A minibinder and its mutants against a Flavobacterium DUF3010 protein

The starting design is a 69-residue minibinder that lays one strand along a strand of its target, a DUF3010 domain-containing protein from Flavobacterium, with two helices supplying further contacts. All structures and binding effects here, however plausible, are computed rather than measured.

Target: MKVCAIEIKSNKIIFVVLEKDSDNQITESTGKVKTIVLDDDHNHSQVIDCIETIHSHFNSLEIDKIVILSRSSKGQFSSSGISFKLEGFIQAYKNKPVEFVSPKTLSAFYKKNTLGIAAQFSYQSEASKLAYYILNS

Starting binder: SRLRRILRRAIGEYEERLERLAREDARARGEYDQIPEPGNIVVRISANSAAMIANAKVYLRLASLLRAV

Here is the predicted structure of the unmutated complex.
Amino acid sequence: MKVCAIEIKSNKIIFVVLEKDSDNQITESTGKVKTIVLDDDHNHSQVIDCIETIHSHFNSLEIDKIVILSRSSKGQFSSSGISFKLEGFIQAYKNKPVEFVSPKTLSAFYKKNTLGIAAQFSYQSEASKLAYYILNS
Amino acid sequence: SRLRRILRRAIGEYEERLERLAREDARARGEYDQIPEPGNIVVRISANSAAMIANAKVYLRLASLLRAV
Repeated sequence: MKVCAIEIKSNKIIFVVLEKDSDNQITESTGKVKTIVLDDDHNHSQVIDCIETIHSHFNSLEIDKIVILSRSSKGQFSSSGISFKLEGFIQAYKNKPVEFVSPKTLSAFYKKNTLGIAAQFSYQSEASKLAYYILNS
Repeated sequence: SRLRRILRRAIGEYEERLERLAREDARARGEYDQIPEPGNIVVRISANSAAMIANAKVYLRLASLLRAV
């Protein structure tokens, strides 16, 4: 199974792709494209280019599903508007399932387990935890 | 496998182009501390991203073709 896990931070989409083989070995398969950034979510051509770039990136990957670390839309810890737009752009992808996992679910898993693979870069840490969780649950 | 080798080479050339464009964008913005490290391609969609987007489209199509072969 090969999963693309995503953390959205402000105007950045951060990817980690992990694969579990027939021997239950988990390997890093993200490749070199690690992030997509949208500067201006009020600019129509930038929004279109962003959607096309996101979906083309997913099409270039041999993945079985996409999983997003979910965000709060309400309360004192709500996320920015651009972040929810990026979430919607990803959810519109038609070719593979798009699922959500809450930070609470992720936190509960890591109380009993350890991350068995190092992220390539520190900013990918949460997406790496998410991908590893999916391959081990 | 000859087709796969050709595609891998072309993919490598576009990775280098994207890495260069990302560095040029960071320098133009005055963000020298944010110059991307090797193997860390950031595709930034901006007012000045026409070259980035054009090369990213070719790169992603080549990667898709390699997967199909």

Binder Ile41, Val43 and Ile45 form backbone hydrogen bonds along the target from Lys32 to Asp39. The binder's first helix makes salt bridges to both ends of that stretch, while its second lies against the target helix bearing Asp49, Ser56 and His57. Mutations are always in the binder.

What's the verdict on Ala63 to Lys?

Result: Favourable, with a large predicted gain, and this mutant becomes the running best. Alanine and lysine alike only graze target Ser60 from the second helix. Elsewhere, binder Ile45 gains packing against target Asp49 and binder Val42 loses it against target Thr35. Lysine may suit the acidic residues of this target region, but the contacts hardly explain so large a gain.

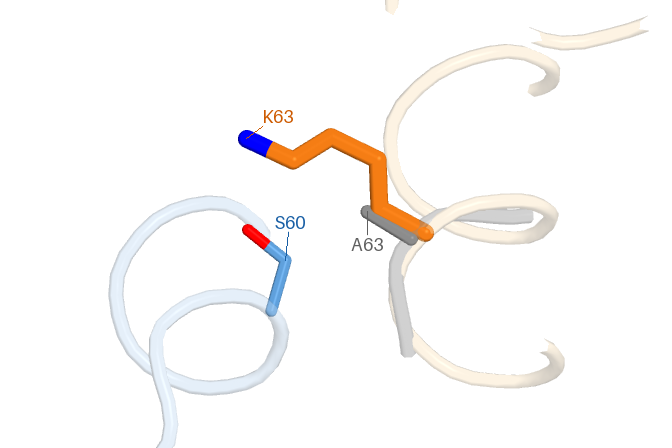
Ala63 to Lys beside target Ser60, with the old side chain gray, the new orange and target residues blue. Throughout, dashed lines are the polar contacts of just the one model drawn; the text counts only contacts that most of the models share.

Does Glu37 to Ala, together with Arg67 to Leu, reduce affinity?

Result: No, predicted affinity increases, and both mutations carry forward. Loop position 37 rests against target Phe121 either way. On the second helix, Leu67 gives up arginine's hydrogen bond to the target Asn59 backbone, keeps contact with target Glu62 and adds target Ser60. Nonpolar packing may suit either site, though neither mutation can be credited alone.

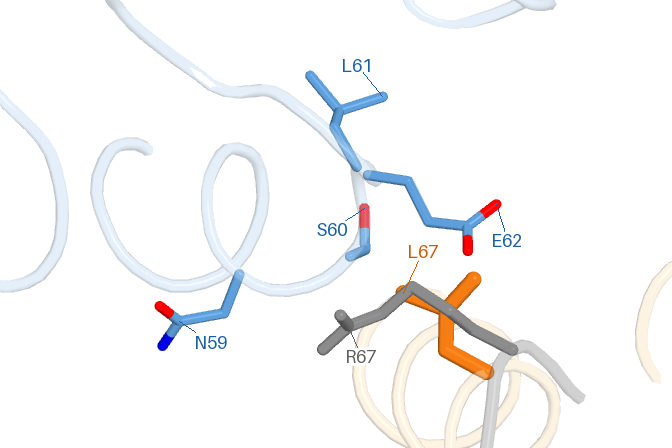
Arg67 to Leu, with target Asn59, Ser60, Leu61 and Glu62.

Does Arg44 to Asn improve complementarity at the interface?

Result: No, modelled binding worsens, so arginine stays. From the binder strand it lies across target Val37 and forms a salt bridge with target Asp39. Short, neutral asparagine only brushes that valine, suggesting that reach and positive charge matter here.

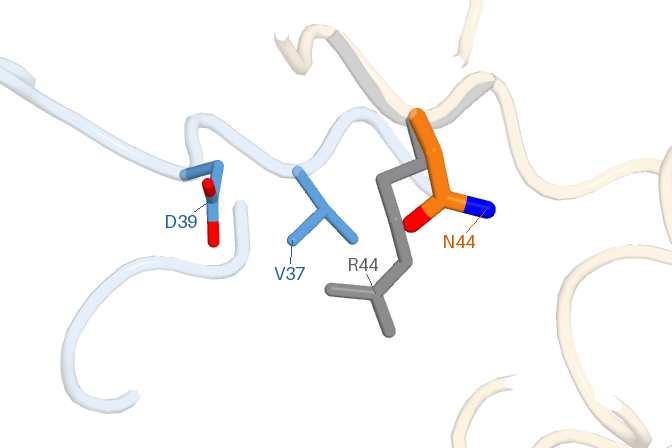
Arg44 to Asn, with target Val37 and Asp39.

How does the mutant combining Glu15 to Leu and Ser46 to His stack up against the running best?

Result: Far behind in predicted binding, and it is dropped. Beforehand, Glu15 in the first helix pairs with target Lys32, and loop residue Ser46 sits against target Asp39. The mutant cannot be placed reliably on the target, so lost charge pairing and crowding by histidine remain conjectures.

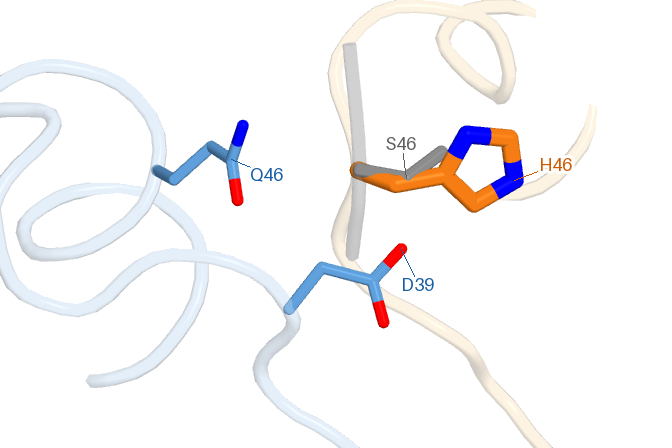
Ser46 to His, with target Asp39 and Gln46.

Does Gly39 to Glu, with Arg44 to Val, hurt binding?

Result: Yes, it is predicted to hurt, and neither is kept. Loop position 39 retains its backbone hydrogen bond to target Lys34 and adds contact with target Lys32. Val44, however, loses the salt bridge to target Asp39 and scarcely reaches target Val37. That echoes the asparagine mutant, although Glu39 may share the blame.

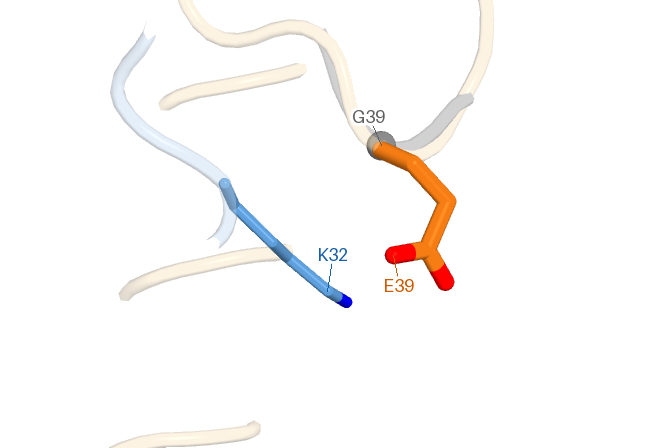
Gly39 to Glu, with target Lys32.

Which label fits Ala47 to Asn: beneficial, detrimental or neutral?

Result: Detrimental, with a large computed loss, so alanine remains. It sits in the loop after the binder strand, just touching target Gln46. Asparagine may not fit that space or the loop's shape, but the mutant yields no trustworthy bound structure to check.

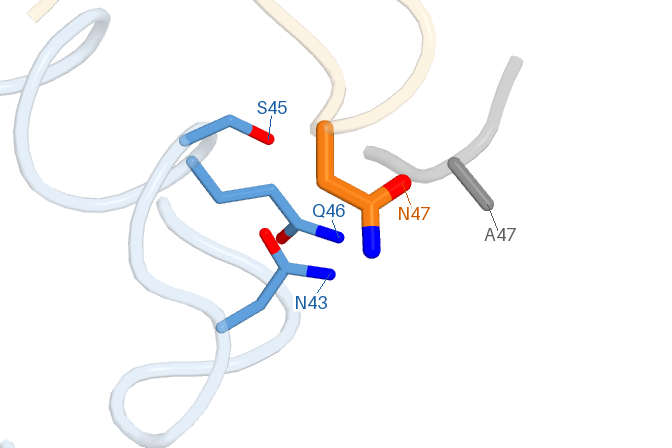
Ala47 to Asn laid onto the earlier design's pose, with target Asn43, Ser45 and Gln46.

What's the verdict on Arg29 to Asn plus Ser46 to Thr?

Result: Unfavourable, with weaker predicted binding, and the running best stands. Threonine contacts target Asp39 as serine does. But the first helix loses its salt bridge from position 29 to that aspartate, and binder Arg44 lets go of it too. Losing this charge pairing is a likely cause, though the mutations are not separated.

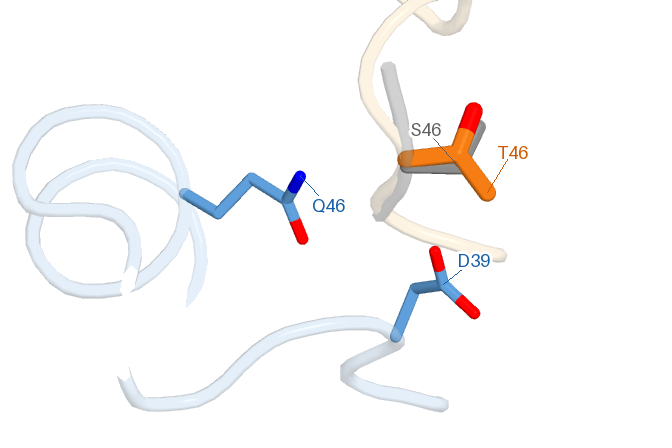
Ser46 to Thr, with target Asp39 and Gln46.

Does Leu60 to Ser, with Ser64 to Ala, reduce affinity?

Result: Yes, expected affinity falls, and both second-helix mutations are discarded. Leu60 covers target Ser56 and His57, whereas serine reaches only the former. Position 64 merely skims the target before and after, so lost packing against the histidine seems the likelier cause.

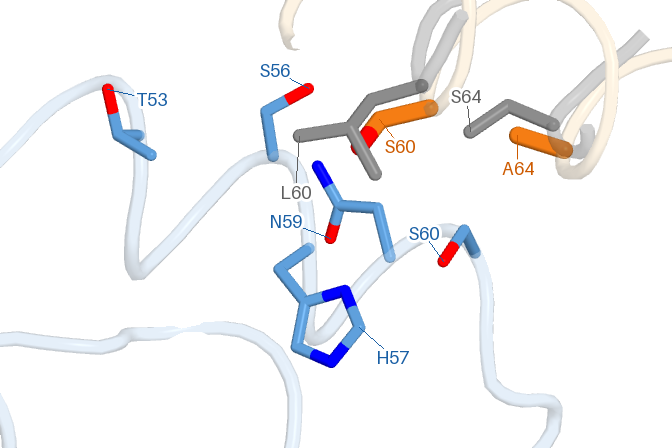
Leu60 to Ser and Ser64 to Ala, with target Ser56, His57, Asn59 and Ser60.

Does Val43 to Ile improve complementarity with the target?

Result: No, predicted binding is about unchanged, and valine stays. Isoleucine preserves the strand's backbone hydrogen bonds to target Thr35 and Val37 and adds packing against target Val33 and Thr53. Extra contact need not bring a gain.

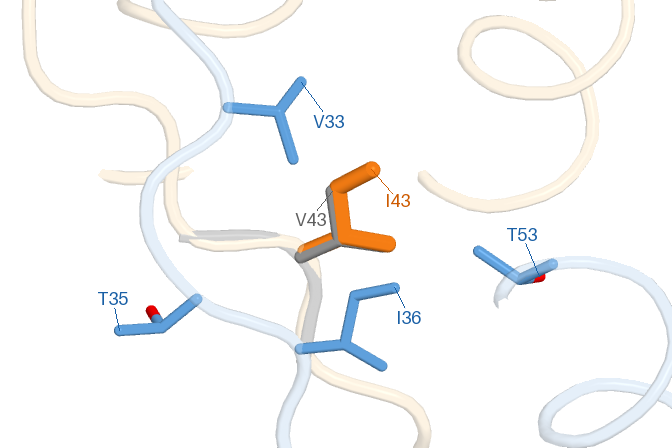
Val43 to Ile, with target Val33, Thr35, Ile36 and Thr53.

How does the Glu19 to Asp mutant compare with the running best?

Result: Behind it on modelled binding, so it is set aside. In the running best, Glu19 reaches from the first helix to form a salt bridge with target Lys32. Aspartate, equally charged but a carbon shorter, makes no lasting contact. It is also a poorer helix former, so reach may not be the explanation.

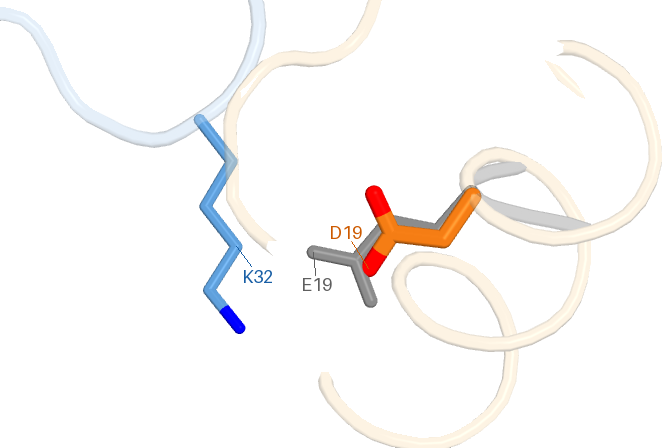
Glu19 to Asp, with target Lys32.

Does Gly39 to Asp, combined with Ile41 to Ser, hurt binding?

Result: Yes, the predicted loss is large, and both are rejected. Ile41 lies against target Lys32 and Val33. Serine shifts its packing to target Lys34, keeping the backbone hydrogen bond there but losing that to target Lys32. The binder's new Asp39 hydrogen-bonds to target Tyr123, yet packing on target Phe121 and the salt bridge from binder Glu15 disappear. Together, the mutations seem to unseat this end of the strand.

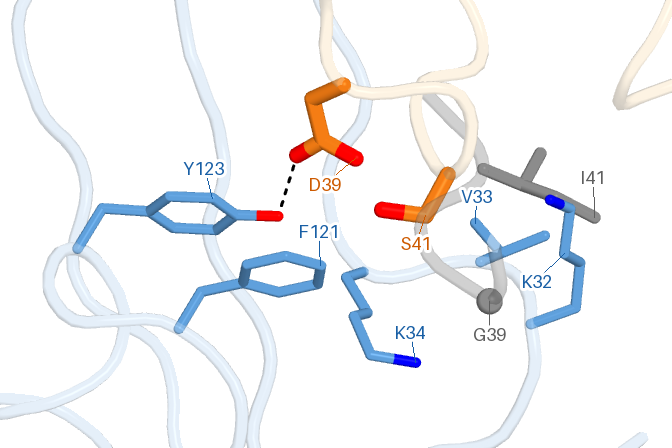
Ile41 to Ser and Gly39 to Asp, with target Lys32, Val33, Lys34, Phe121 and Tyr123.

Is Asn40 to Glu beneficial, detrimental or neutral?

Result: Beneficial for predicted binding, making this mutant the running best. At the start of the binder strand, glutamate keeps asparagine's packing on target Phe121 and Tyr123 and its hydrogen bond to the tyrosine. It adds contact with target Lys34, while binder Gly39 loses its hydrogen bond there. Charge attraction to that lysine plausibly helps, although no salt bridge is seen.

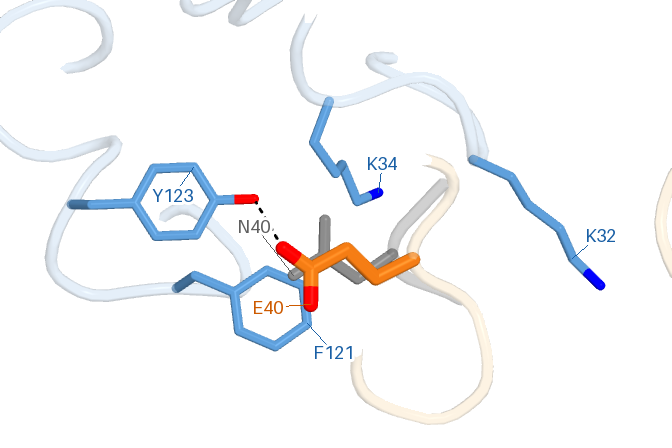
Asn40 to Glu, with target Lys32, Lys34, Phe121 and Tyr123.

What's the verdict on Gly12 to Ala?

Result: Neutral. Computed binding is essentially unchanged, and glycine stays. Neither residue holds a target contact from this first-helix position, and alanine's greater liking for helices brings no evident benefit.

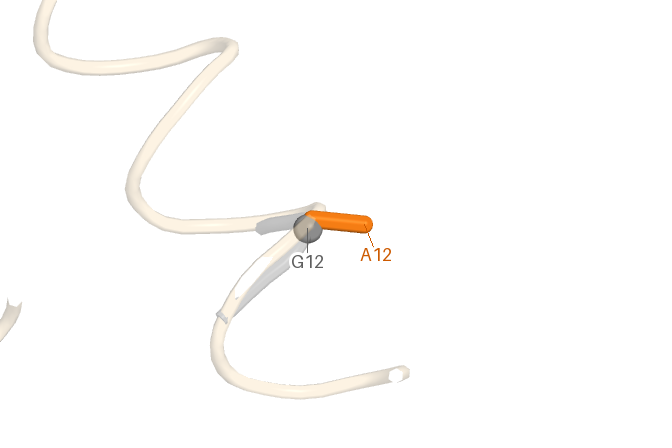
Gly12 to Ala, with no target residue near enough to draw.

Does Val42 to Asn, with Leu67 to Gln, reduce affinity?

Result: Yes, predicted affinity decreases, and neither carries forward. On the strand, Asn42 replaces valine's glancing contacts with a hydrogen bond to target Thr35. Gln67 keeps contact with target Glu62 but loses target Ser60. The new bond may not repay the lost packing or asparagine's poorer fit to a strand.

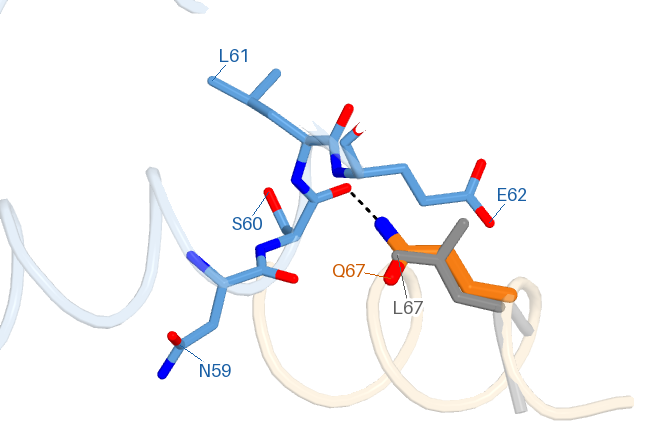
Leu67 to Gln, with target Asn59, Ser60, Leu61 and Glu62.

Does Glu19 to Trp improve complementarity at the interface?

Result: No, modelled binding holds about steady, and glutamate remains. Tryptophan finds no stable target contact, and target Lys32 loses its salt bridges to binder positions 19 and 15. A lost bridge alone therefore seems insufficient to explain the aspartate mutant; helix preference could fit both outcomes.

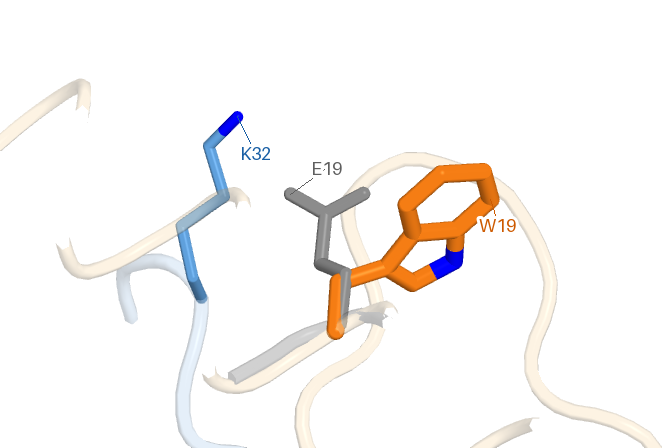
Glu19 to Trp, with target Lys32.

How does the Ile53 to Tyr mutant stack up against the running best?

Result: Roughly level in predicted binding, so isoleucine is retained. Either side chain rests on target Asp49 from the second helix, though with tyrosine, binder Ile45 loses its contact there. The site appears to tolerate a ring without rewarding it.

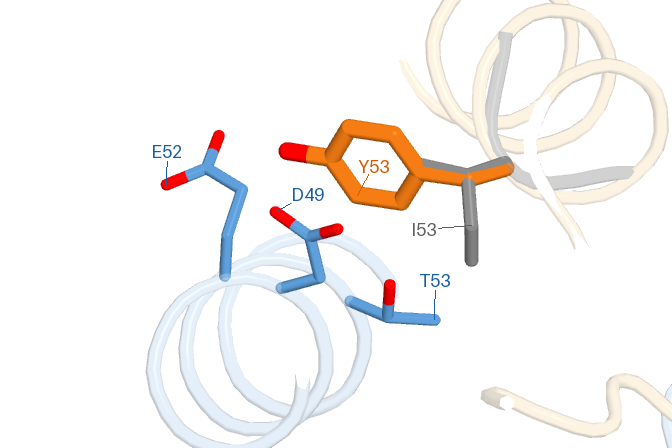
Ile53 to Tyr, with target Asp49, Glu52 and Thr53.

The best design overall carries Glu37 to Ala, Asn40 to Glu, Ala63 to Lys and Arg67 to Leu. Its interface is confidently modelled, and it is predicted to bind far better than the start.

Final binder: SRLRRILRRAIGEYEERLERLAREDARARGEYDQIPAPGEIVVRISANSAAMIANAKVYLRLKSLLLAV

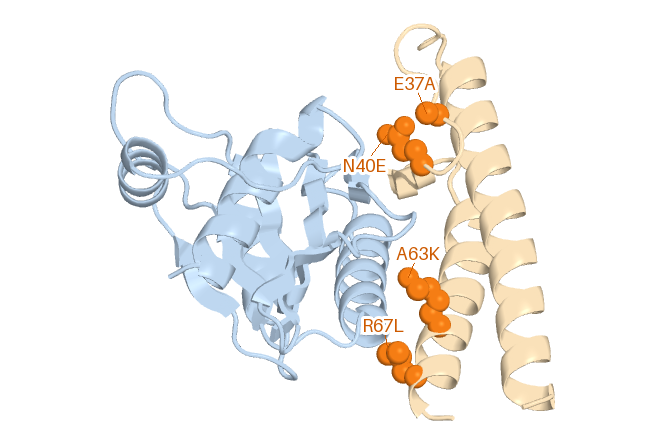
The final complex, with the target pale blue, the binder pale orange and side chains that differ from the start as orange spheres.

What, then, does this target want? The predictions favour a binder strand paired through positions 41, 43 and 45, with branched hydrophobic side chains, either valine or isoleucine serving at 43. They favour arginine at binder 44, and probably 29, facing target Asp39, and glutamate at binder 40 beside target Lys34, Phe121 and Tyr123. Along the binder's second helix they favour lysine at 63 and, judging from paired mutations, leucine at 60 and 67, the latter arriving with alanine at loop position 37.

They argue against a short neutral residue at binder 44, asparagine at 47 and aspartate at 19. Serine at 41 or 60, leucine at 15 and histidine at 46 are also suspect, though each appears only alongside another mutation. Added bulk at binder 12, 19 or 53 brings no predicted advantage.